Side-chain swaps in a minibinder against a ubiquitin-like protein

The target was a ubiquitin-like domain-containing protein from Pentapetalae.

Target sequence: MCNAMKVVVQNLTGTLFYIQVDNDATVEDLKKEIEAQQKLPCDRLILALHVDYRPLKKIEEEKASLIDCGVQDGSHLYLFFNPIDDDFKDHFMLTWPDFHLD

Starting binder sequence: SQEREERRKRLREEIREMLRYAIGDIQQVLAEAEEKAEKSGGPPDVEEVLEKIERILDRALQMIREMAAQ

In silico complex, binder last:
Amino acid sequence: MCNAMKVVVQNLTGTLFYIQVDNDATVEDLKKEIEAQQKLPCDRLILALHVDYRPLKKIEEEKASLIDCGVQDGSHLYLFFNPIDDDFKDHFMLTWPDFHLD
Amino acid sequence: SQEREERRKRLREEIREMLRYAIGDIQQVLAEAEEKAEKSGGPPDVEEVLEKIERILDRALQMIREMAAQ
Repeated sequence: MCNAMKVVVQNLTGTLFYIQVDNDATVEDLKKEIEAQQKLPCDRLILALHVDYRPLKKIEEEKASLIDCGVQDGSHLYLFFNPIDDDFKDHFMLTWPDFHLD
Repeated sequence: SQEREERRKRLREEIREMLRYAIGDIQQVLAEAEEKAEKSGGPPDVEEVLEKIERILDRALQMIREMAAQ
């Protein structure tokens, strides 16, 4: 029974890979499948749907179904990683002069 | 017009966010290189790391150019 969809995932190094998940899969399910197949840390993964006229619609709701987020068979997704925020983020946030913390 | 000003402001925020993602991807490349070096017992392959960083930056800039082309 063909109850699955296949999506194309591309990262910033330009690598493309395919992930197959059930049609009722959630964002969390997709991230776990990527972790299993590609050995990537799923807790840092950021997925965004590629759209023709604007590149990015982020897919952040972990419990949402992929279909409800607009993902379907053949969809093209971008994969990014959340920055590790410790020392680097604090240093970048303090970079002069345009930074105003409230 | 006000709509054009809002689009330019939104574009600037999208560019900042893309640059943040480039940083996150570079950090992942560094973490993977460190893990690989630990497994091999040698130093990291600096040339491979630099090549991957260059690709990340090139791709991030390409995406920014596509955003700006609208």

Every structure and effect on binding described here is a model's prediction, at best a reasonable guess, and none was measured.

The first mutant carried Gly24Leu, in the binder's first helix, and ranked far lower than the starting design. The backbone of Gly24 had formed a hydrogen bond with the target's Arg44, whereas with leucine the model could not place the binder with confidence. Glycine lets a helix lie very close to its partner, so a bulky side chain probably had no room here. The starting design remained the current lead.

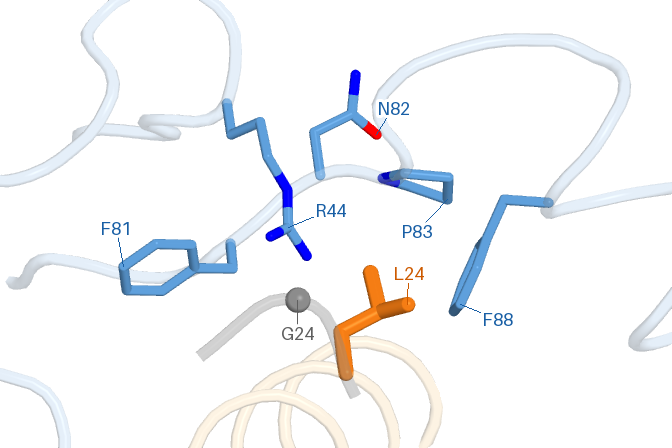
Gly24Leu, with the old residue in gray, the new side chain in orange and the target's Arg44, Phe81, Asn82, Pro83 and Phe88 in blue. Throughout, dashed lines are the polar contacts of just the one model drawn; the discussion ignores those that don't recur across predictions.

Lys52Gln, in the second helix, left predicted affinity about the same. The lysine had only grazed the target's Thr13, and the glutamine did likewise. The positive charge evidently contributed little at this edge of the interface, and the swap was not kept.

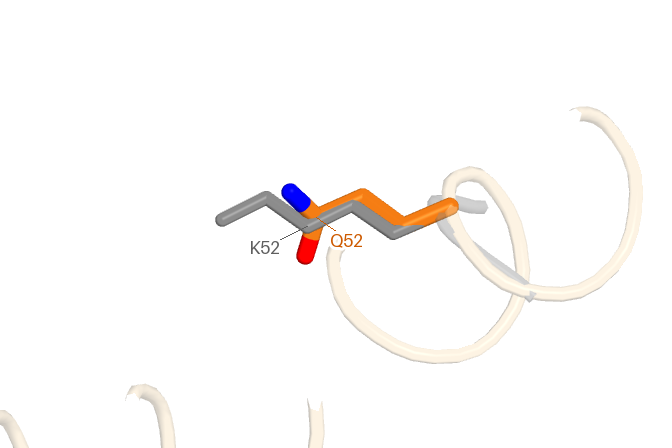
The Lys52Gln swap, with no target residue near enough to be drawn.

With Leu11Ala, in the first helix, the design ranked about level with the current lead. Neither side chain made a lasting contact with the target, so trimming the leucine to a methyl group removed nothing that the interface appeared to use. Leu11 was retained.

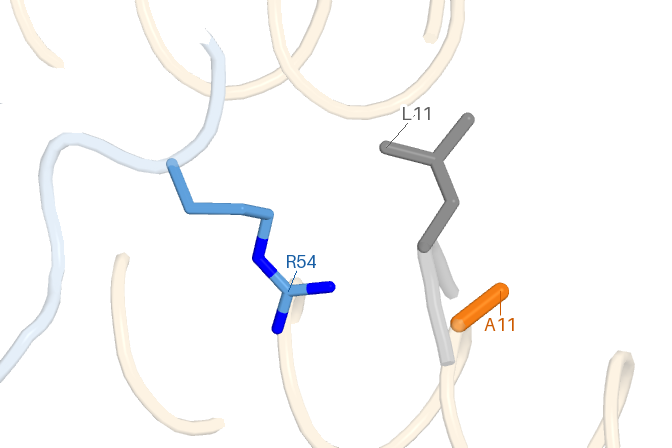
Leu11Ala, shown with the target's Arg54.

Ile23Val made no appreciable difference to predicted affinity. Ile23, in the first helix, had rested against the target's Phe88, and valine kept that contact. Both residues are hydrophobic and branched at the beta carbon, and the shorter one apparently still reached the aromatic ring. The current lead kept its isoleucine.

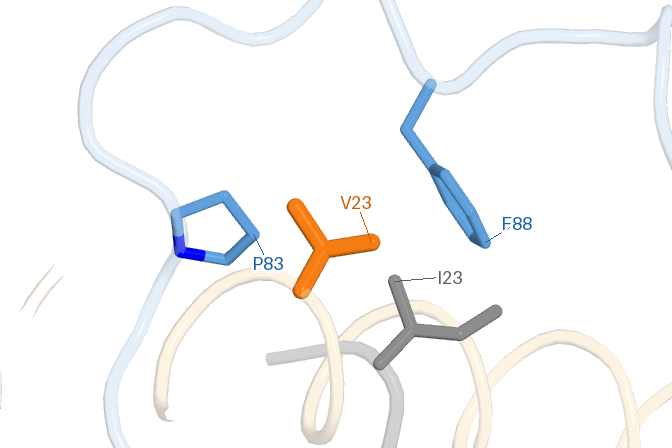
Ile23Val beside the target's Pro83 and Phe88.

The Ala22Tyr mutant was predicted to bind much more weakly. Ala22, also in the first helix, had just brushed the target's Leu12, and with tyrosine no reliable binding arrangement emerged. A light contact need not mean spare room: the ring may have crowded the target or the binder's own neighboring side chains. The swap was discarded.

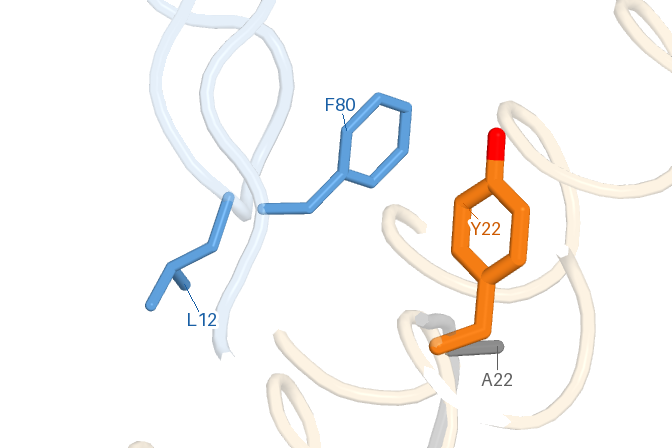
Ala22Tyr with the target's Leu12 and Phe80.

Gln70Ile, at the binder's C-terminal tip, ranked much the same as the current lead. Isoleucine lay against the target's Tyr53 and Arg54, as glutamine had, and elsewhere the binder's Gln27 picked up a contact with the target's Phe88. Chain ends tend to be mobile, which may be why a more hydrophobic residue brought no advantage. The swap was not adopted.

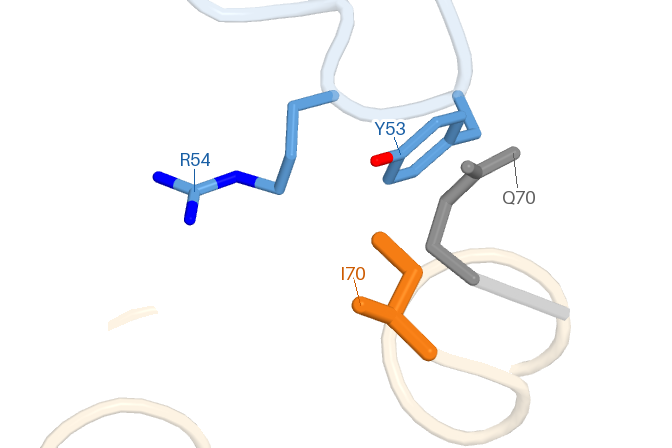
Gln70Ile next to the target's Tyr53 and Arg54.

For Tyr21Ser, predicted affinity decreased sharply. From the middle of the first helix, Tyr21 had packed against the target's Ile46 and Phe80 and hydrogen-bonded to its Lys58. The serine mutant gave no trustworthy model of the complex. Serine has a hydroxyl group but lacks tyrosine's reach and broad ring, so it presumably left this hydrophobic patch uncovered. Tyr21 stayed.

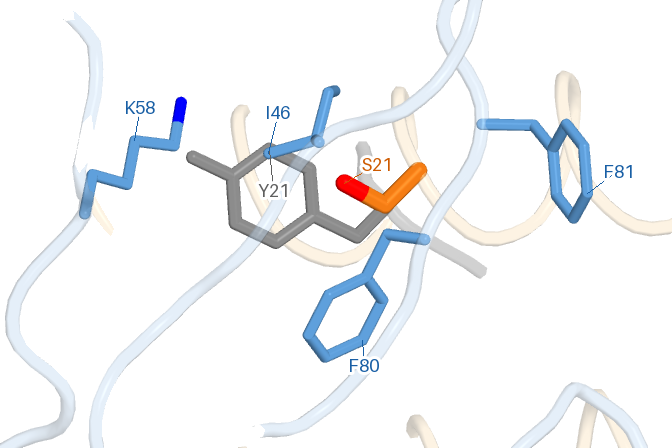
Tyr21Ser among the target's Ile46, Lys58, Phe80 and Phe81.

Tyr21Asn ranked lower than the current lead. Asparagine still touched the target's Phe80 but lost both the packing against Ile46 and the hydrogen bond to Lys58. Other contacts shifted too. The binder's Met18 left the target's Phe80, and its Ile56 left the target's Thr13. Meanwhile the binder's Gln28 reached the target's Leu12, and its Arg59 formed hydrogen bonds to the target backbone at Asn11 and Leu79.

Those gains did not make up the loss, and the swap was dropped. Asparagine cost less than serine, but both results suggest that a small polar residue cannot do the work of the aromatic ring.

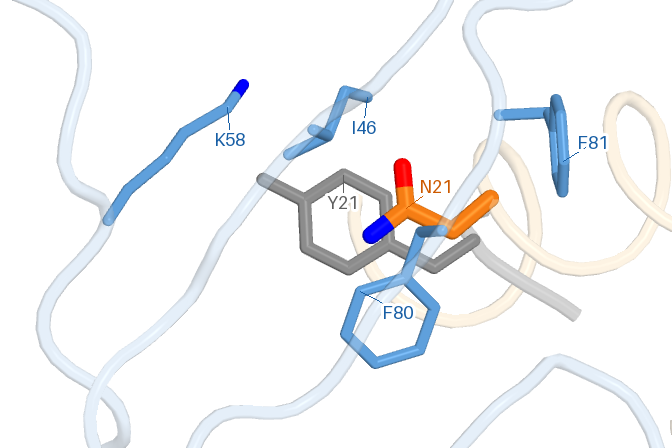
Tyr21Asn with the target's Ile46, Lys58, Phe80 and Phe81.

The Glu17Ile mutant was predicted to bind more weakly. Glu17, one helical turn before Tyr21, had formed a salt bridge with the target's Lys58, while isoleucine found no stable partner on the target. A hydrocarbon side chain cannot pair with a charged amino group, so the lost bridge is the likely cause. The glutamate was kept.

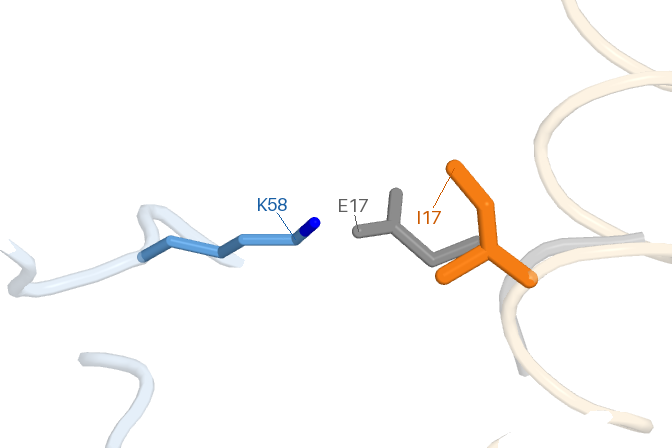
Glu17Ile and the target's Lys58.

Arg20Tyr left the ranking essentially unchanged. Arg20, in the first helix, had leaned on the target's Pro83 while sitting near the like charge of its Lys89. Tyrosine removed that pairing of positive charges and packed against the target's Pro83, Lys89 and Phe92, but the binder's Met63 lost contact with the target's Phe80. The local gain and the distant loss may have offset each other. Arg20 remained in the current lead.

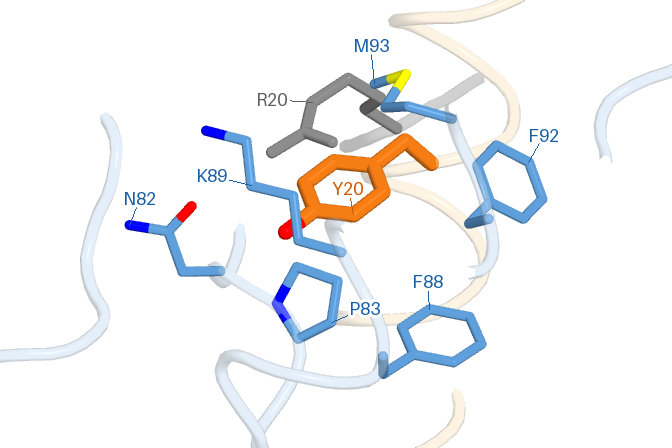
Arg20Tyr amid the target's Asn82, Pro83, Phe88, Lys89, Phe92 and Met93.

With Asp25Gln, predicted affinity increased greatly. Asp25, in the first helix, had touched the target's Leu12 and hydrogen-bonded to the backbone of its Phe81. Glutamine packed against the target's Asn11, Leu12, Thr13 and Phe81, and its hydrogen bond went to the backbone of Leu12 instead. The binder's Ile23 also gained a contact with the target's Pro83.

Glutamine is longer than aspartate, is uncharged, and can both donate and accept hydrogen bonds. It probably fitted more fully against the target's Leu12 loop while avoiding the cost of burying a charge beside hydrophobic residues. This mutant became the current lead.

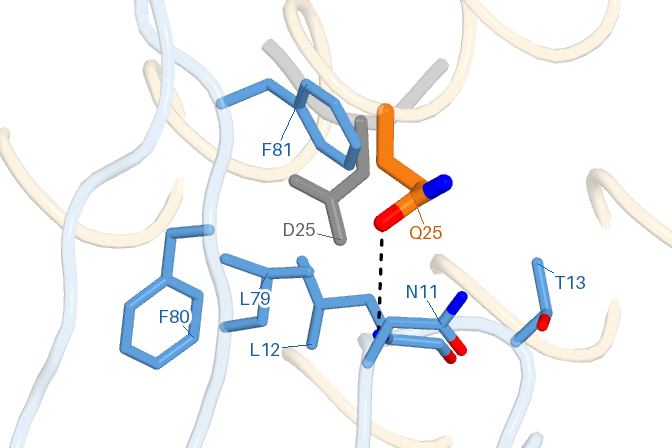
Asp25Gln with the target's Asn11, Leu12, Thr13, Leu79, Phe80 and Phe81.

Glu38Arg, made on the Gln25 design, ranked about even with it. The position lies late in the first helix, and neither residue engaged the target in any steady way, which probably explains why reversing the charge mattered so little. The binder's Ile23 lost its contact with the target's Pro83, without evident cost. The swap was set aside.

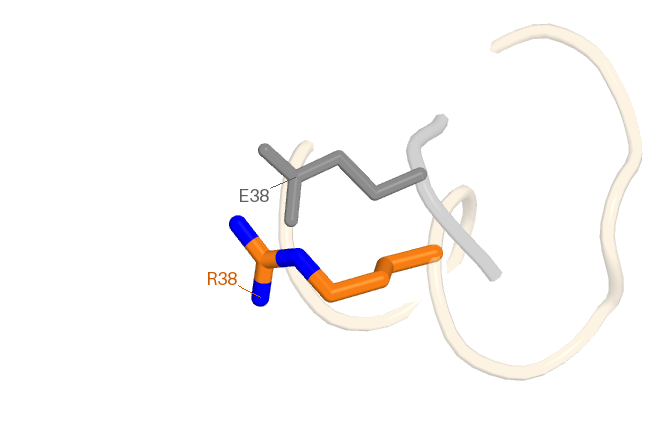
The Glu38Arg swap, with no target residue within drawing range.

Predicted affinity held roughly steady with Glu14Arg. In the starting design, this glutamate of the first helix had formed a salt bridge with the target's Arg54. In the current lead, however, it had no persistent target contact, and arginine made none either. There was apparently no bridge left to break, a reminder to judge each swap against the design it was actually made on. Glu14 stayed in place.

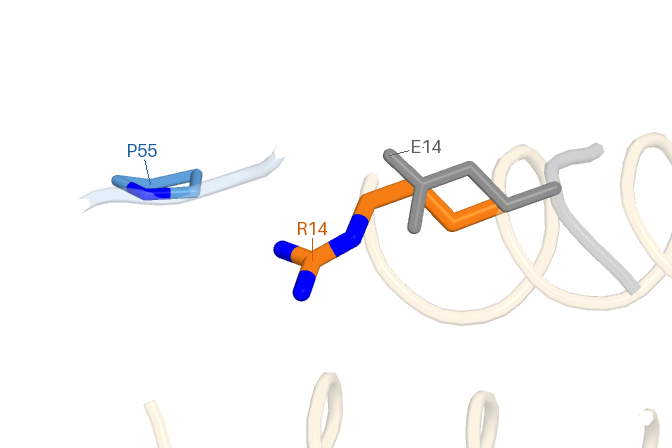
Glu14Arg, shown with the target's Pro55.

The Ile56Leu mutant was predicted to bind about as tightly as the current lead. Ile56, in the second helix, had packed against the target's Leu12 and Thr13, and leucine did the same. The two side chains match in size and differ in branching, a distinction this site seemed to tolerate. The swap was not carried forward.

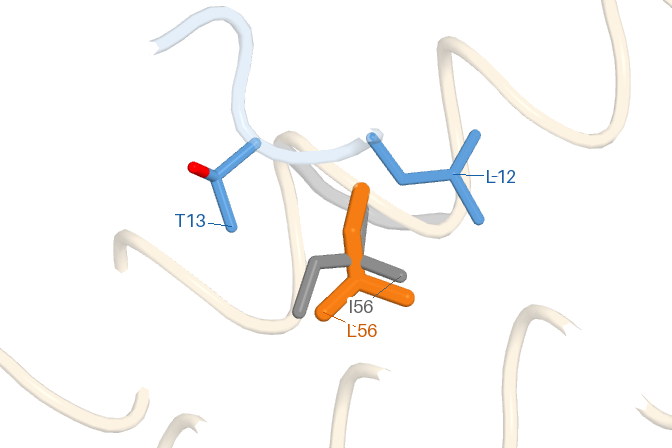
Ile56Leu against the target's Leu12 and Thr13.

Ile56Thr ranked higher than the current lead. Threonine kept the contact with the target's Leu12 but gave up the one with Thr13, and no new hydrogen bond appeared, so the contacts alone do not explain the gain. One possibility is that a smaller, more polar residue suited the loop next to the binder's Gln25 better than either isoleucine or leucine. This mutant, carrying both Gln25 and Thr56, became the current lead.

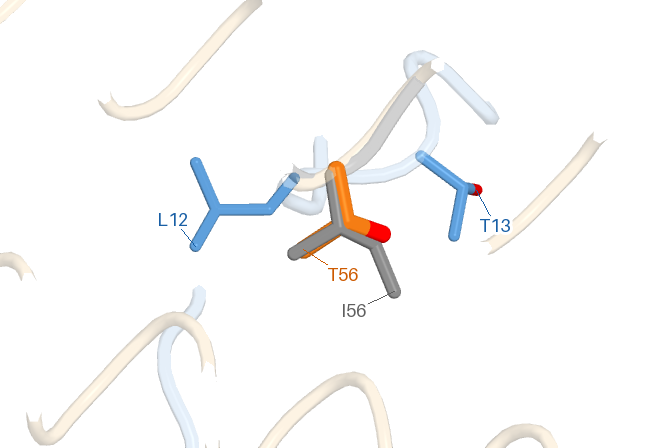
Ile56Thr against the target's Leu12 and Thr13.

Arg8Tyr, near the start of the first helix, produced no clear change in rank. In the current lead, Arg8 formed a salt bridge with Asp102, the target's C-terminal residue, whereas tyrosine made no consistent target contact. A bridge to a chain end that is probably flexible and wet may be worth little, unlike the one between the binder's Glu17 and the target's Lys58. Arg8 was retained.

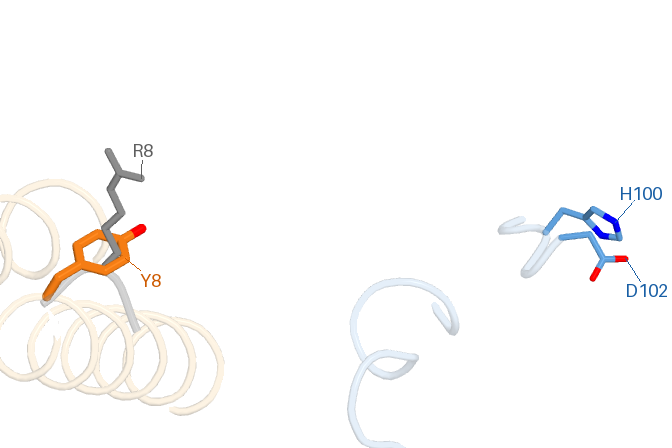
Arg8Tyr with the target's His100 and Asp102.

The best design overall combined Asp25Gln and Ile56Thr. It was predicted to bind far more tightly than the starting design, and its interface was modelled with confidence.

Final binder sequence: SQEREERRKRLREEIREMLRYAIGQIQQVLAEAEEKAEKSGGPPDVEEVLEKIERTLDRALQMIREMAAQ

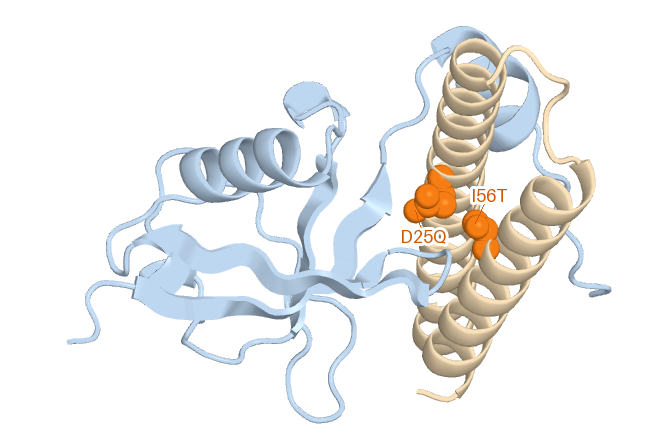
The whole final complex, with the target in pale blue, the binder in pale orange and the changed side chains, Gln25 and Thr56, as orange spheres.

For this target, the predictions favor a binder whose first helix carries the core of the interface. They favor a large aromatic side chain at binder position 21 over the target's Ile46 and Phe80, an acidic one at 17 facing the target's Lys58, and glycine at 24 where the backbone meets the target's Arg44. At 25 they prefer the longer, neutral glutamine to aspartate, reaching the target's Leu12 backbone. In the second helix, they prefer threonine at 56, beside the same leucine, to the larger hydrophobic residues tried.

Around this core, either isoleucine or valine at binder position 23 served against the target's Phe88. In the final model, the binder's Met18 and Met63 covered the target's Phe80, its Gln27 and Gln28 hydrogen-bonded to the target's Ile84 backbone and Arg44 respectively, and its Arg55 and Arg59 lay along the target's Thr13 loop. None of these methionines, glutamines or arginines was swapped, so their importance remains untested.

The predictions argue against bulky side chains at binder positions 22 and 24, small polar ones at 21, and a hydrophobic replacement for the acid at 17. The swaps tried at 8, 11, 14, 20, 38, 52 and 70 made little difference. What the predictions favor most is a close fit around the target's Leu12 and Phe80, with the neighboring Arg44 and Lys58 given polar partners.